# Designing an Antibody Fv Against an Arginine-Lined Strand

The target was an ACT domain-containing protein from Armatimonadota; ACT domains are small folds, many of which sense small molecules such as amino acids. The structures and outcomes below were all computed, not measured, and whether any of these designs truly binds is unknown.

The site posed a mixed chemical problem. Greasy residues (Val10, Leu12, Leu46) lay close to the positive charges of Arg71 and Arg73, with the acid Glu14 and the polar His44 nearby. A binder therefore had to bury nonpolar surface, answer positive charge, and satisfy an acid, all within one small footprint.

Target: MTEITLPRRVVLLETDERAGLVAELTVVCAAEGISLEITTGSGHVLLTFAADDRTVERLRPGLESVPGVGRVRFYQVLPRRAPSVTPPF

The binder was an antibody Fv with a heavy chain (HC) and a light chain (LC), each numbered sequentially from its first residue.

Starting design, the first template: VH: EVQLVESGGGVVQPGGSLRLSCAASGFTFSDADSSWIRQAPGKGLEWVSGIFYGDRHKYYRDSVKGRFTISRDNSRKTLYLQMNSLRAEDTAVYYCARTDERIPDSDALAYWGQGTTVTVSS VL: DIVMTQTPLSLPVTPGEPASISCRSNQDNEELKRLFEVEWYLQKPGQSPRLLIYKASNRYSGVPDRFSGSGAGTDFTLRISRVEAEDVGVYYCMQSLLTPITFGQGTKVDIK

Backbone model:
């Protein structure tokens, strides 16, 4: 089989600004072994990672259950190919 | 066949209270995210409040936070907006609206009621 | 709060001609811009709003194919290929990416 590229996922969470909330989200994601980028803003958190559908479905209830988390929306972003000077993968 | 009907509007003095109701028919009410949207005379649409994932997450525009409460009674298929401490700037036609469950992962407001008028005046 | 700005605010048209309405957000975060999608609504005189387009480009059930939506990021467009008399009313774009949910100011489409 050739190399498989997992879809890039973005999760947008509307959140309280409670201390420790980001750390709890990180723990939920770490349980699935994903390489995670986190961006925070006023009242929201963005999580970016590569994962298949099964991993996303395992993550969903854990993220939704963190106290202070409101709406959680999952997006799939198509990979963007960069011009090749240094391979991004 | 999907219908939303608002009621409970009226004329009230500043500081007064009203409870708006939005009765639903023709679909499974408990699964649909719903919102209240208002329109002041001669003005555009303004989102007031929303209820998401059943009744787990309730959101409000800042100008009504602490004064308005959104709620839902699934046995009566009815959405409510309790409005307290009303101000002149709350004068508007109030619509209830909900998503269409056939559109996955969408917040699009596919169903709207006819609106109920709230007038806050001295 | 995310501000949605529509242009033009008033759009007189002749039946049979095309019409185009722009909607732009003030969102400048690169990750949020990629997630941004809008809905389009028509409010005919004396009526409640009606959903036309969801997720920027999808026509809702029962919406005539003369209506189309396009755009991504911060810039979105509603197009009417041939305006009909019953298309008169006020058009609104909406974002629901973050609360509070916000609408554009509206574009009033009228027959000349």
């Amino acid at each position: 089989m050739t190399e498989i590229t997992l879809p890039r996922r973005v999760v947008l969470l509307e959140t309280d600004e409670r201390a420790g909330l980001v750390a709890e989200l990180t723990v939920v994601c770490a349980a699935e072994g994903i390489s995670l980028e986190i961006t925070t803003g006023s009242g929201h958190v963005l999580l970016t990672f590569a994962a298949d559908d099964r991993t996303v479905e395992r993550l969903r209830p854990g993220l939704e259950s963190v106290p202070g988390v409101g709406r959680v929306r999952f997006y799939q972003v198509l990979p963007r190919r960069a011009p090749s000077v240094t391979p991004p993968f | 066949e999907v219908q939303l009907v608002e009621s409970g509007g009226g004329v009230v003095q500043p500081g007064g209270s009203l409870r708006l109701s939005c009765a639903a028919s023709g679909f499974t009410f408990s699964d649909a995210d719903s919102s209240w949207i208002r329109q002041a005379p001669g003005k555009g649409l303004e989102w007031v409040s929303g209820i998401f994932y059943g009744d787990r997450h309730k959101y409000y525009r800042d100008s009504v936070k602490g004064r308005f409460t959104i709620s839902r009674d699934n046995s009566r298929k009815t959405l409510y907006l309790q409005m307290n401490s009303l101000r002149a700037e709350d004068t508007a036609v109030y619509y209830c609206a909900r998503t269409d469950e056939r559109i996955p992962d969408s917040d699009a407001l596919a169903y709207w009621g006819q609106g109920t008028t709230v007038t806050v005046s001295s | 709060d995310i501000v949605m700005t529509q242009t033009p605010l008033s759009l007189p048209v002749t039946p049979g001609e095309p019409a185009s309405i722009s909607c732009r957000s003030n969102q400048d975060n690169e990750e949020l811009k990629r997630l941004f999608e809008v809905e389009w609504y028509l409010q005919k005189p004396g009526q409640s709003p009606r959903l036309l387009i969801y997720k920027a480009s999808n026509r809702y059930s029962g919406v005539p194919d003369r209506f189309s939506g396009s755009g991504a990021g911060t810039d979105f467009t509603l197009r009417i290929s041939r305006v009909e008399a019953e298309d008169v009313g006020v058009y609104y774009c909406m974002q629901s990416l973050l609360t509070p949910i916000t609408f554009g100011q509206g574009t009033k489409v009228d027959i000349k």

In the template's modelled interface, HC Asp107 formed salt bridges with target Arg71 and Arg73, and HC Phe52, Tyr53 and Tyr59 packed on Arg71. LC Leu32, Leu35, Leu97 and Leu98 covered the greasy patch, while LC Thr99 hydrogen-bonded to Glu14. Each variant was compared with the template of the moment, and a variant replaced it only if it was predicted to be better.

## 1. LC p.Leu32Asp + LC p.Leu97Val + LC p.Leu98Pro

The affinity of this triple variant probably stayed level with the template's, so the template was kept. In CDR-L1, Leu32 had packed on target Leu12 and Leu46; Asp32 made no steady contact. In CDR-L3, Val97 still packed on Leu12 but lost a backbone hydrogen bond to Arg73, and Pro98 lost Leu98's packing on Leu12, Glu14 and His44. The pose shifted, and HC Asp33 gained a salt bridge with Arg73. That new charge pairing may have offset the lost greasy contacts.

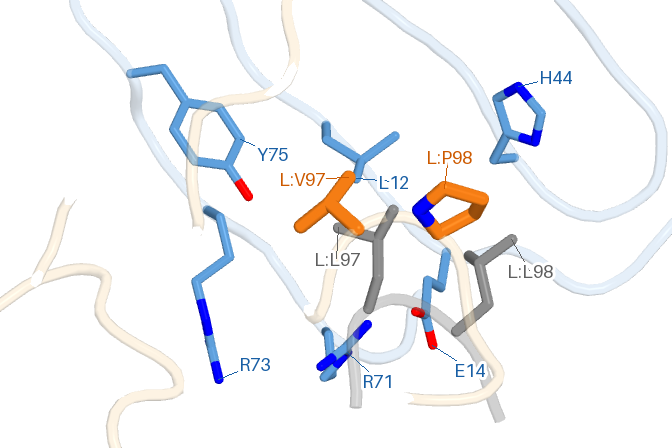
LC p.Leu97Val and LC p.Leu98Pro near target Leu12, Glu14 and His44, with the old side chains in gray, the new ones in orange and the target's residues in blue. Each close-up shows one of several predicted models, with close polar atoms joined by dashes; the text follows the consensus of the predictions, so the two can differ.

## 2. HC p.Phe52Ile + HC p.Asp107Lys + LC p.Leu32Phe

Basically, this trio was predicted to push binding downward, and the template stood. HC Phe52 (CDR-H2) had packed on target Arg71, HC Asp107 (CDR-H3) had bridged Arg71 and Arg73, and LC Leu32 had covered Leu12 and Leu46. The model could not place the variant reliably, so no new contacts can be read. Lysine at HC 107 would probably have met the two arginines with like charge, though the three swaps were not separated.

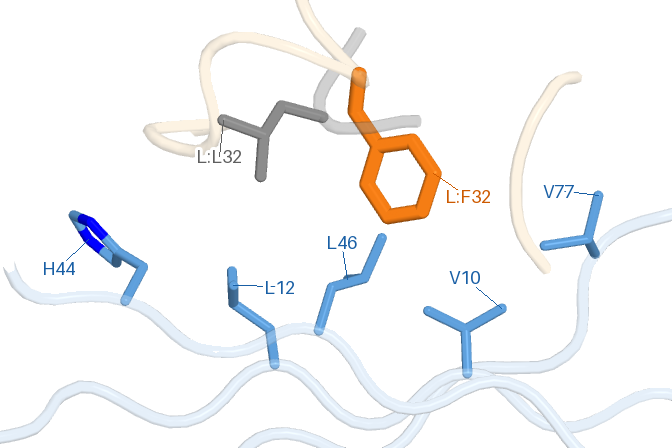
LC p.Leu32Phe near target Leu12, His44 and Leu46.

## 3. LC p.Leu32Asn

For this single swap, predicted binding to the target was steady, and the template did not change. Leu32 had packed on target Leu12 and Leu46, whereas Asn32 only grazed His44 and Leu46. Elsewhere, LC Leu97 gained a backbone hydrogen bond to Arg71. Asparagine is more polar than leucine and so probably suited the greasy patch less well, a cost the new hydrogen bond may have repaid.

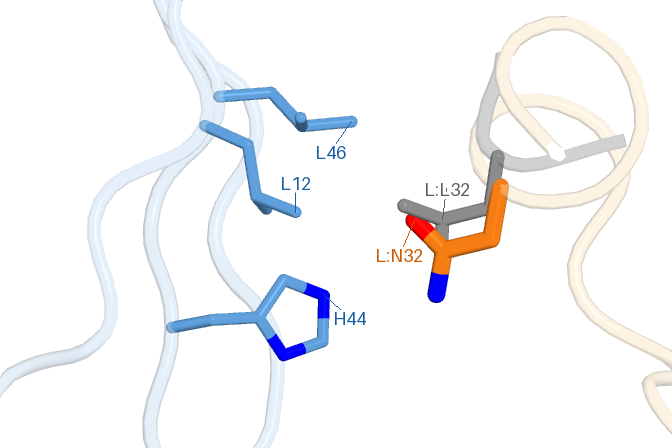
LC p.Leu32Asn near target Leu12, His44 and Leu46.

## 4. LC p.Thr99Ile

With Ile99 in place, the binder was predicted to underperform the template, which was retained. Thr99, in CDR-L3, had engaged target Glu14 in three ways: a hydrogen bond from its backbone, another from its side chain, and packing. The variant gave no pose firm enough to interpret. Since this was the only change, the loss belongs to the swap itself. The likely reason is that isoleucine's side chain cannot hydrogen-bond to the acid.

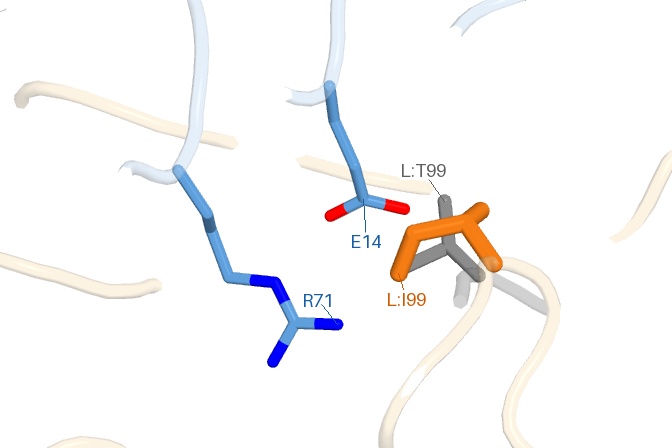
LC p.Thr99Ile near target Glu14 and Arg71, with the variant laid onto the template's pose.

## 5. HC p.Phe52Tyr + HC p.Tyr59Gln + LC p.Arg34Ala + LC p.Leu98Ile

The affinity of this four-swap variant probably stayed level with the template's, and nothing was carried forward. HC Tyr52 kept the packing on target Arg71. HC Gln59 lost Tyr59's packing on Arg71 and its side-chain hydrogen bond to that residue's backbone, and only brushed Glu14. LC Arg34 had sat near the like-charged Arg80; Ala34 merely grazed Val77. LC Ile98 touched Leu12 and His44 only lightly. HC His57 gained a hydrogen bond to Glu14, which may have balanced some of the losses.

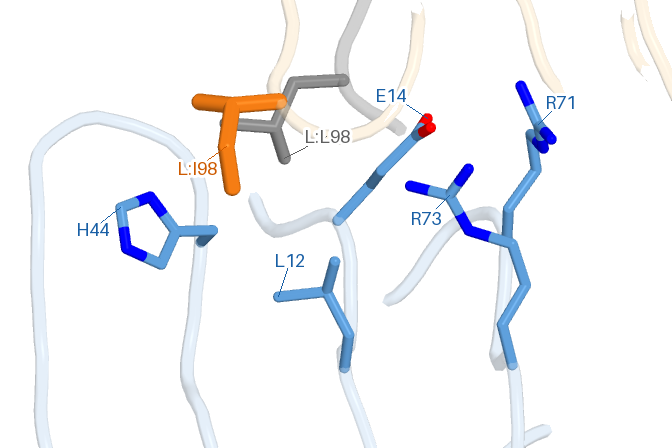
LC p.Leu98Ile near target Leu12, Glu14 and His44.

## 6. HC p.His57Phe + LC p.Leu32Arg + LC p.Leu35Phe + LC p.Thr99Glu

Basically, this combination was predicted to push binding downward, leaving the template in place. Before the swaps, HC His57 packed on target Gly70, LC Leu32 on Leu12 and Leu46, and LC Leu35 on Val10 and Tyr75, while LC Thr99 held Glu14. None of the replacements could be placed with confidence. Glutamate at LC 99 would probably have repelled the target's own Glu14, but the share of each swap remains unknown.

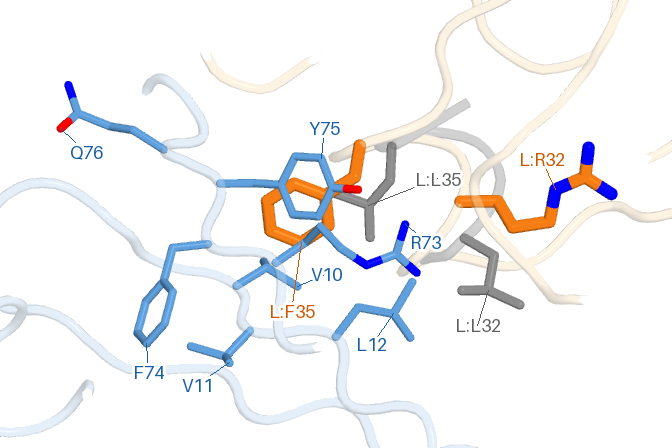
LC p.Leu35Phe and LC p.Leu32Arg near target Val10, Leu12 and Tyr75, with the variant laid onto the template's pose.

## 7. HC p.Phe52Tyr + HC p.Tyr53Asp + HC p.His57Tyr + LC p.Arg34Glu

For this set, predicted binding to the target was steady, and the template remained. The pose shifted. HC Tyr52 moved from target Arg71 to Leu78 and Pro79, and HC Tyr57 exchanged Gly70 for Thr5 and Pro79. HC Asp53 lost Tyr53's packing on Arg71 and its side-chain hydrogen bond to the backbone of Val72. LC Glu34 removed a like charge from near Arg80 but found no steady partner. The new tyrosine packing may have made up for the lost contacts.

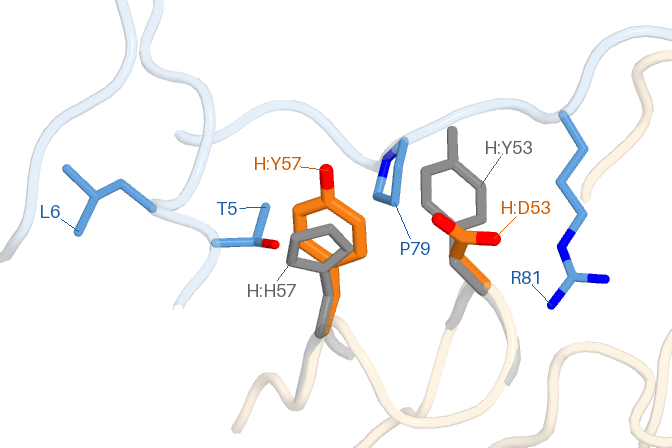
HC p.His57Tyr and HC p.Tyr53Asp near target Thr5 and Pro79, with the old binder laid onto the new pose.

## 8. LC p.Asn29Leu

With Leu29 in place, the binder was predicted to match the template, which therefore stayed. This CDR-L1 residue sat at the margin both times: Asn29 grazed target Leu46, and Leu29 grazed His44. Around it, HC Tyr53 gained packing on Val72 and LC Glu31 on Thr39, while LC Leu98 lost its packing on Leu12. A side chain with so little contact probably had little direct influence.

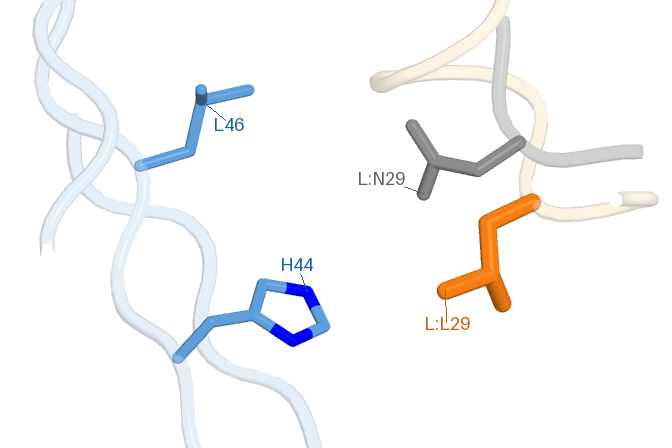
LC p.Asn29Leu near target His44 and Leu46.

## 9. LC p.Ser96Tyr

The affinity of the Tyr96 variant probably stayed level with the template's, so Ser96 was kept. Ser96, in CDR-L3, had used its backbone to hydrogen-bond to target Arg71 and Arg73, and Tyr96 kept both bonds. Because these contacts came from the backbone, a new side chain probably mattered little to them.

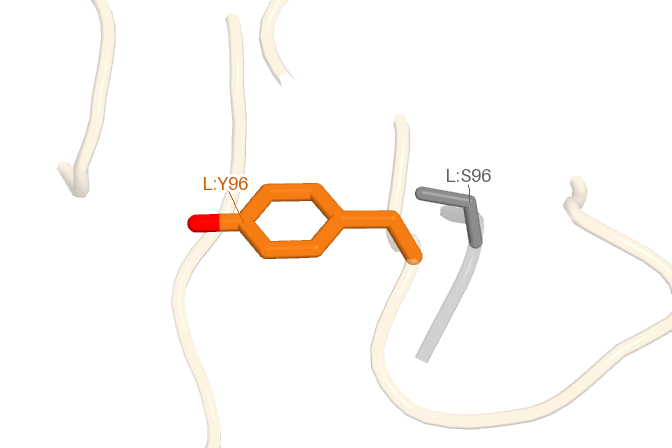
LC p.Ser96Tyr, with no target residue close enough to be drawn.

## 10. HC p.Tyr59Leu + LC p.Glu31Asp + LC p.Leu35Phe + LC p.Leu97Phe

Basically, these four swaps were predicted to push binding downward, and the template held. HC Tyr59 had packed on target Arg71 and hydrogen-bonded to its backbone. LC Glu31 had packed on Leu46, LC Leu35 on Val10 and Tyr75, and LC Leu97 on Leu12, with a backbone hydrogen bond to Arg73. The variant's pose was too uncertain to show what replaced these contacts. Leucine at HC 59 could not have kept the side-chain hydrogen bond, which may be part of the loss.

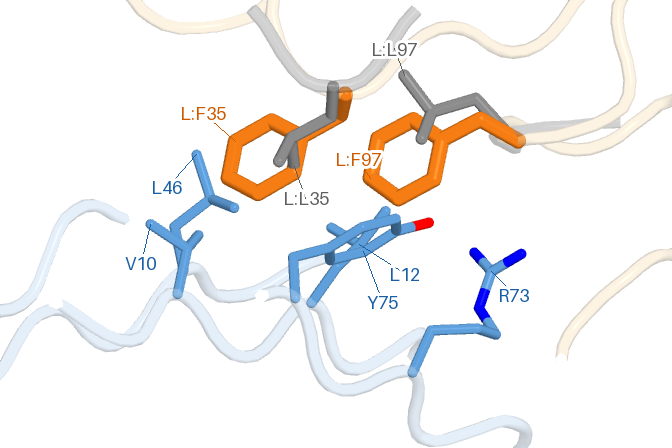
LC p.Leu97Phe and LC p.Leu35Phe near target Val10, Leu12 and Tyr75, with the variant laid onto the template's pose.

## 11. LC p.Glu31Arg + LC p.Arg34Trp + LC p.Ser96Asp + LC p.Leu98Lys

For this quartet, predicted binding to the target was higher, and all four swaps entered the new template. Arg31 formed a salt bridge with target Glu37 and packed on Thr39, Leu46, Pro88 and Phe89, where Glu31 had packed only on Leu46. Trp34 packed on Val85, Pro87 and Pro88, replacing an arginine close to Arg80. Asp96 kept its backbone hydrogen bond to Arg71 but not the one to Arg73. Lys98 gave up leucine's packing for a hydrogen bond to His44. HC Asp33 also gained a salt bridge with Arg73. The gain probably owed something to better-matched charge, but no single swap can claim it.

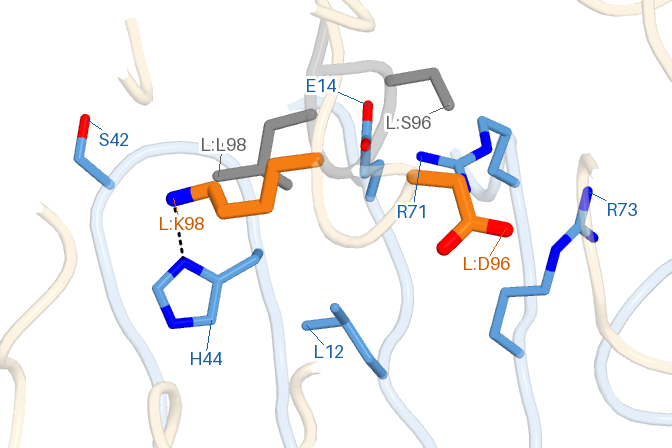
LC p.Leu98Lys and LC p.Ser96Asp near target Glu14, His44, Arg71 and Arg73.

## 12. HC p.Phe52Tyr + HC p.Tyr59Trp + HC p.Asp107Ser + LC p.Leu35Ile

With these swaps in place, the binder was predicted to underperform the template, which was kept. HC Tyr52 still packed on target Arg71, and HC Trp59 packed on Gly70 and Arg71 without Tyr59's hydrogen bond. HC Ser107 replaced salt bridges to Arg71 and Arg73 with one hydrogen bond to Arg73. LC Ile35 held Val10 and Tyr75 but lost Phe89. The missing negative charge at HC 107 is a plausible contributor, though not an isolated one.

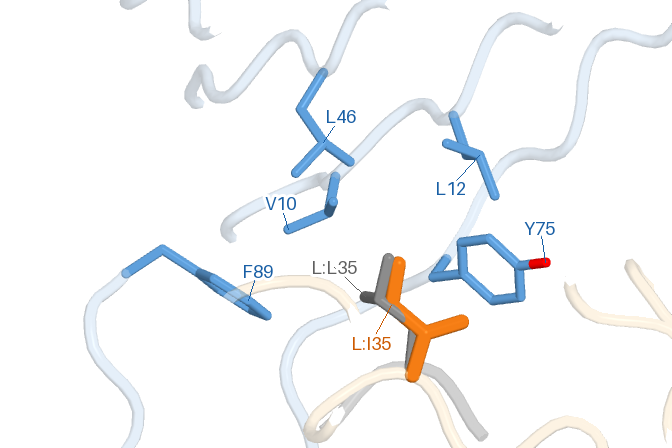
LC p.Leu35Ile near target Val10, Tyr75 and Phe89.

## 13. LC p.Phe36Leu

The affinity of the Leu36 variant probably rose above the template's, and the swap was carried forward. Phe36, in CDR-L1, had made no steady contact with the target; Leu36 made a backbone hydrogen bond to target Arg81. Nearby, the side chain of LC Arg31 gained a hydrogen bond to the backbone of Pro88. The swap was made alone, so the gain is its own, but it probably worked indirectly, since leucine's side chain cannot form hydrogen bonds.

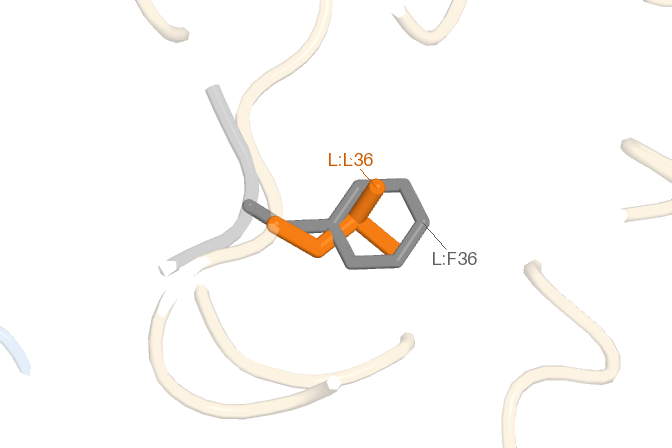
LC p.Phe36Leu, with no target residue close enough to be drawn.

## 14. HC p.Phe52Leu + HC p.Tyr53Lys + LC p.Leu32Phe

Basically, this trio was predicted to push binding upward, and all three swaps joined the template. HC Leu52 packed on target Gly70 as well as Arg71. HC Lys53 made no steady contact, giving up Tyr53's packing on Glu64, Arg71 and Val72 and its hydrogen bonds. LC Phe32 packed on Leu12, His44 and Leu46, just as Leu32 had. HC Arg56 now packed on Glu64 and hydrogen-bonded to the backbone of Val69 and Gly70, while LC Arg31 lost its salt bridge with Glu37. Arg56's new contacts, including one beside an opposite charge, may have outweighed the losses.

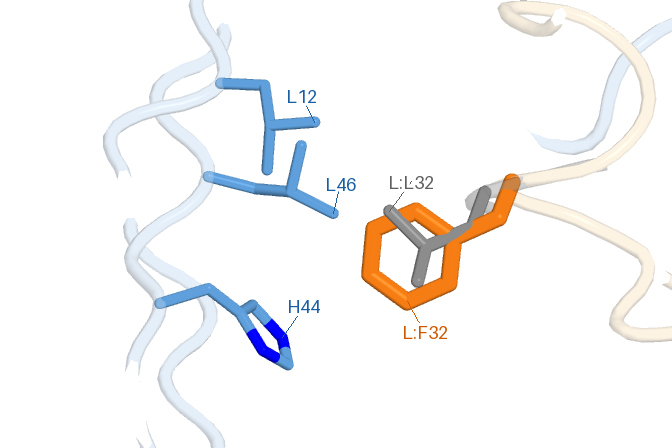
LC p.Leu32Phe near target Leu12, His44 and Leu46.

## 15. HC p.Leu52Ile + HC p.Ser106Glu + HC p.Asp107Gln + LC p.Phe32Leu

For this variant, predicted binding to the target was far lower, and the template stayed. HC Ile52 lost the packing on target Gly70 and Arg71, and HC Gln107 made no steady contact. HC Glu106 gained salt bridges with Arg60 and Arg73, and LC Leu32 covered the same three residues as Phe32. The pose shifted, and HC Arg56 traded its backbone hydrogen bonds for a salt bridge with Glu64. Neutral glutamine could not replace Asp107's charge, which probably contributed.

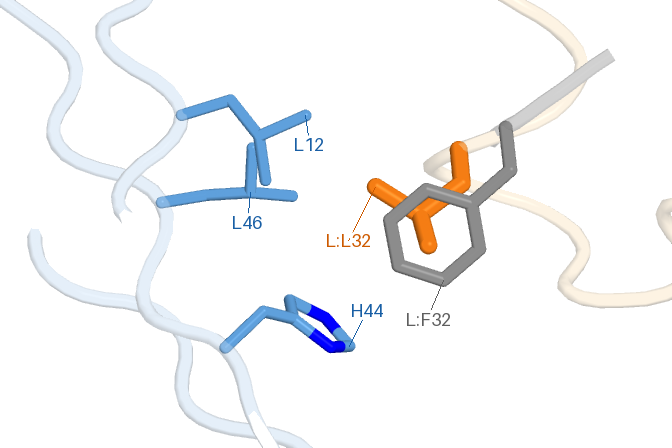
LC p.Phe32Leu near target Leu12, His44 and Leu46.

## 16. HC p.Ser106Tyr + LC p.Phe32Gly + LC p.Lys98Gln

With this trio in place, the binder was predicted to underperform the template, which was retained. LC Gly32 lost all steady contact with target Leu12, His44 and Leu46. HC Tyr106 only grazed Arg73 and Tyr75, and LC Gln98 touched Glu14 and Arg71 as lightly as Lys98 had. HC Tyr59 gained a hydrogen bond to Glu14. Glycine has no side chain to cover the greasy patch, a likely but unisolated cause.

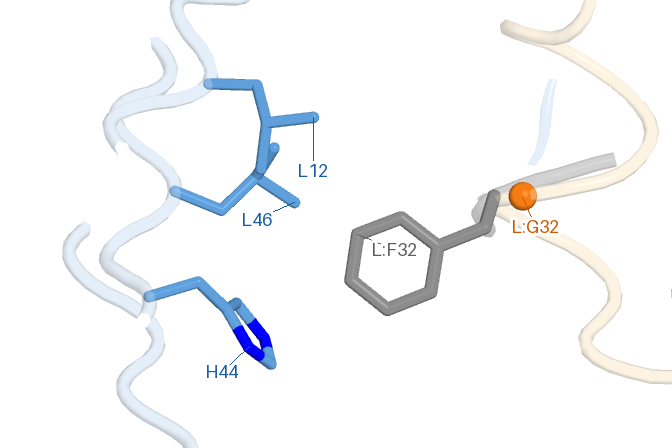
LC p.Phe32Gly near target Leu12, His44 and Leu46.

## 17. HC p.Ser106Gly + HC p.Asp107Arg + LC p.Phe32Trp + LC p.Glu37Lys

The affinity of this variant probably sank far below the template's, and none of its swaps was kept. HC Arg107 reached target Glu14 with a salt bridge but sat close to the like-charged Arg71. LC Trp32 kept Leu12 and His44 but lost Leu46. HC Gly106 barely met Arg71, and LC Lys37 lost a faint touch on Tyr75. HC Asp105 also lost its packing on Arg73. Placing positive charge beside Arg71 was probably costly, though four swaps changed together.

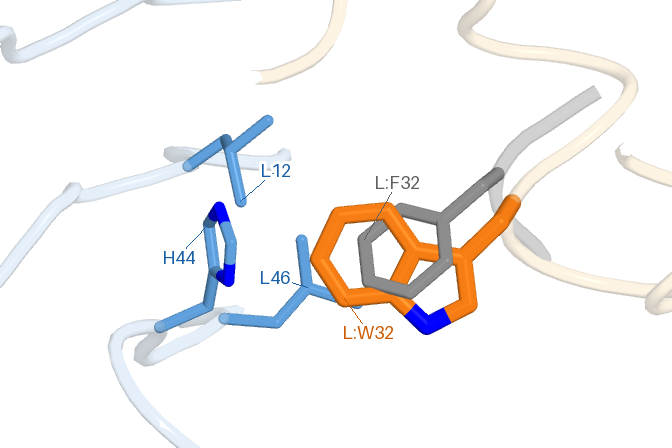
LC p.Phe32Trp near target Leu12, His44 and Leu46.

## 18. HC p.Ser106Leu + HC p.Asp107Glu + LC p.Thr99Val

Basically, this trio was predicted to push binding downward, and the template stood. HC Glu107 kept the salt bridge with target Arg71 but lost the one with Arg73, and HC Leu106 made no steady contact. LC Val99 merely grazed Glu14 and Arg71. HC Tyr59 gained a hydrogen bond to Glu14, while HC Asp105 lost its contacts with Arg73 and Phe74. Valine's side chain, like isoleucine's, cannot hydrogen-bond to Glu14, which may explain part of the drop.

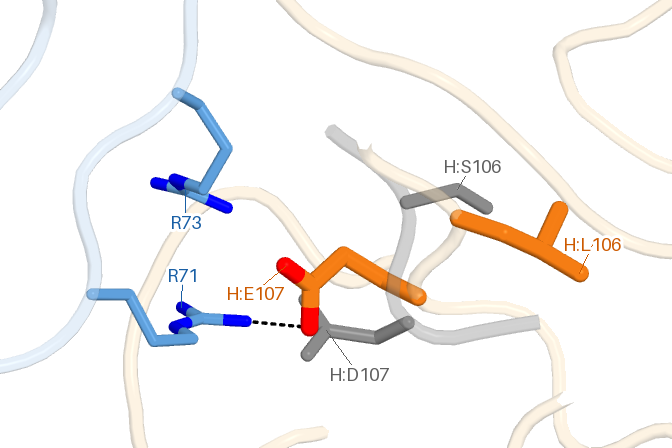
HC p.Asp107Glu and HC p.Ser106Leu near target Arg71 and Arg73.

## The final design

The best design overall was the template formed by HC p.Phe52Leu + HC p.Tyr53Lys + LC p.Leu32Phe, on top of the five light-chain swaps carried forward earlier. Its predicted improvement over the starting design was large.

Final design: VH: EVQLVESGGGVVQPGGSLRLSCAASGFTFSDADSSWIRQAPGKGLEWVSGILKGDRHKYYRDSVKGRFTISRDNSRKTLYLQMNSLRAEDTAVYYCARTDERIPDSDALAYWGQGTTVTVSS VL: DIVMTQTPLSLPVTPGEPASISCRSNQDNERFKWLLEVEWYLQKPGQSPRLLIYKASNRYSGVPDRFSGSGAGTDFTLRISRVEAEDVGVYYCMQDLKTPITFGQGTKVDIK

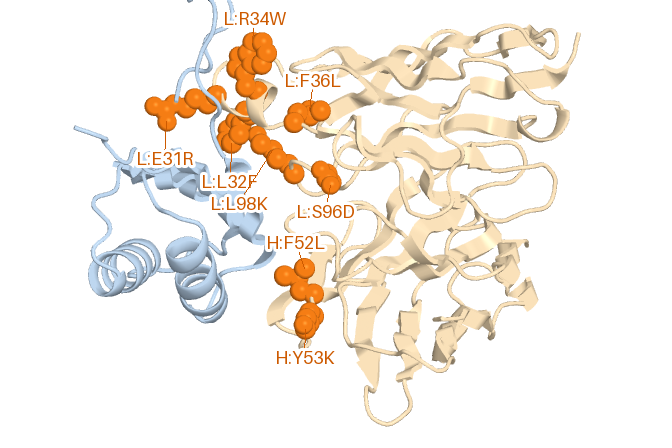
The whole final complex, with the target in pale blue, the binder in pale orange, and the side chains that differ from the start shown as orange spheres.

## What this target wants from a binder

The predictions favored a negative charge facing target Arg71 and Arg73. HC Asp107 filled that role, and every variant that replaced it, whether with Lys, Ser, Gln, Arg or Glu, was predicted to be worse. Other swaps were always present, so the case is consistent rather than proven. HC Asp105 added a salt bridge with Arg60 in the final model.

LC 99 wanted a small side chain able to hydrogen-bond to Glu14. Threonine did this; isoleucine alone was predicted to weaken binding, and glutamate and valine appeared only in weaker combinations.

The greasy patch of Leu12 and Leu46 favored a nonpolar side chain at LC 32, with phenylalanine in the final design. The preference looked modest, since asparagine alone held level. LC Leu35 covered Val10, Tyr75 and Phe89, and variants replacing it did worse, always in company.

At the edge, LC Arg31 and Trp34 met Thr39 and the Pro87–Phe89 stretch, but they arrived together with Asp96 and Lys98, so their separate worth is unknown. LC Leu36 helped on its own, without an obvious side-chain contact. On the heavy chain, Leu52 packed on Gly70 and Arg71, Arg56 held Glu64 and nearby backbone, and Tyr59 combined packing with a hydrogen bond at Arg71.

The predictions advise against positive charge at HC 107, against losing the hydrogen-bonding side chain at LC 99, and, less certainly, against changing HC Ser106, whose replacements all came in weaker combinations.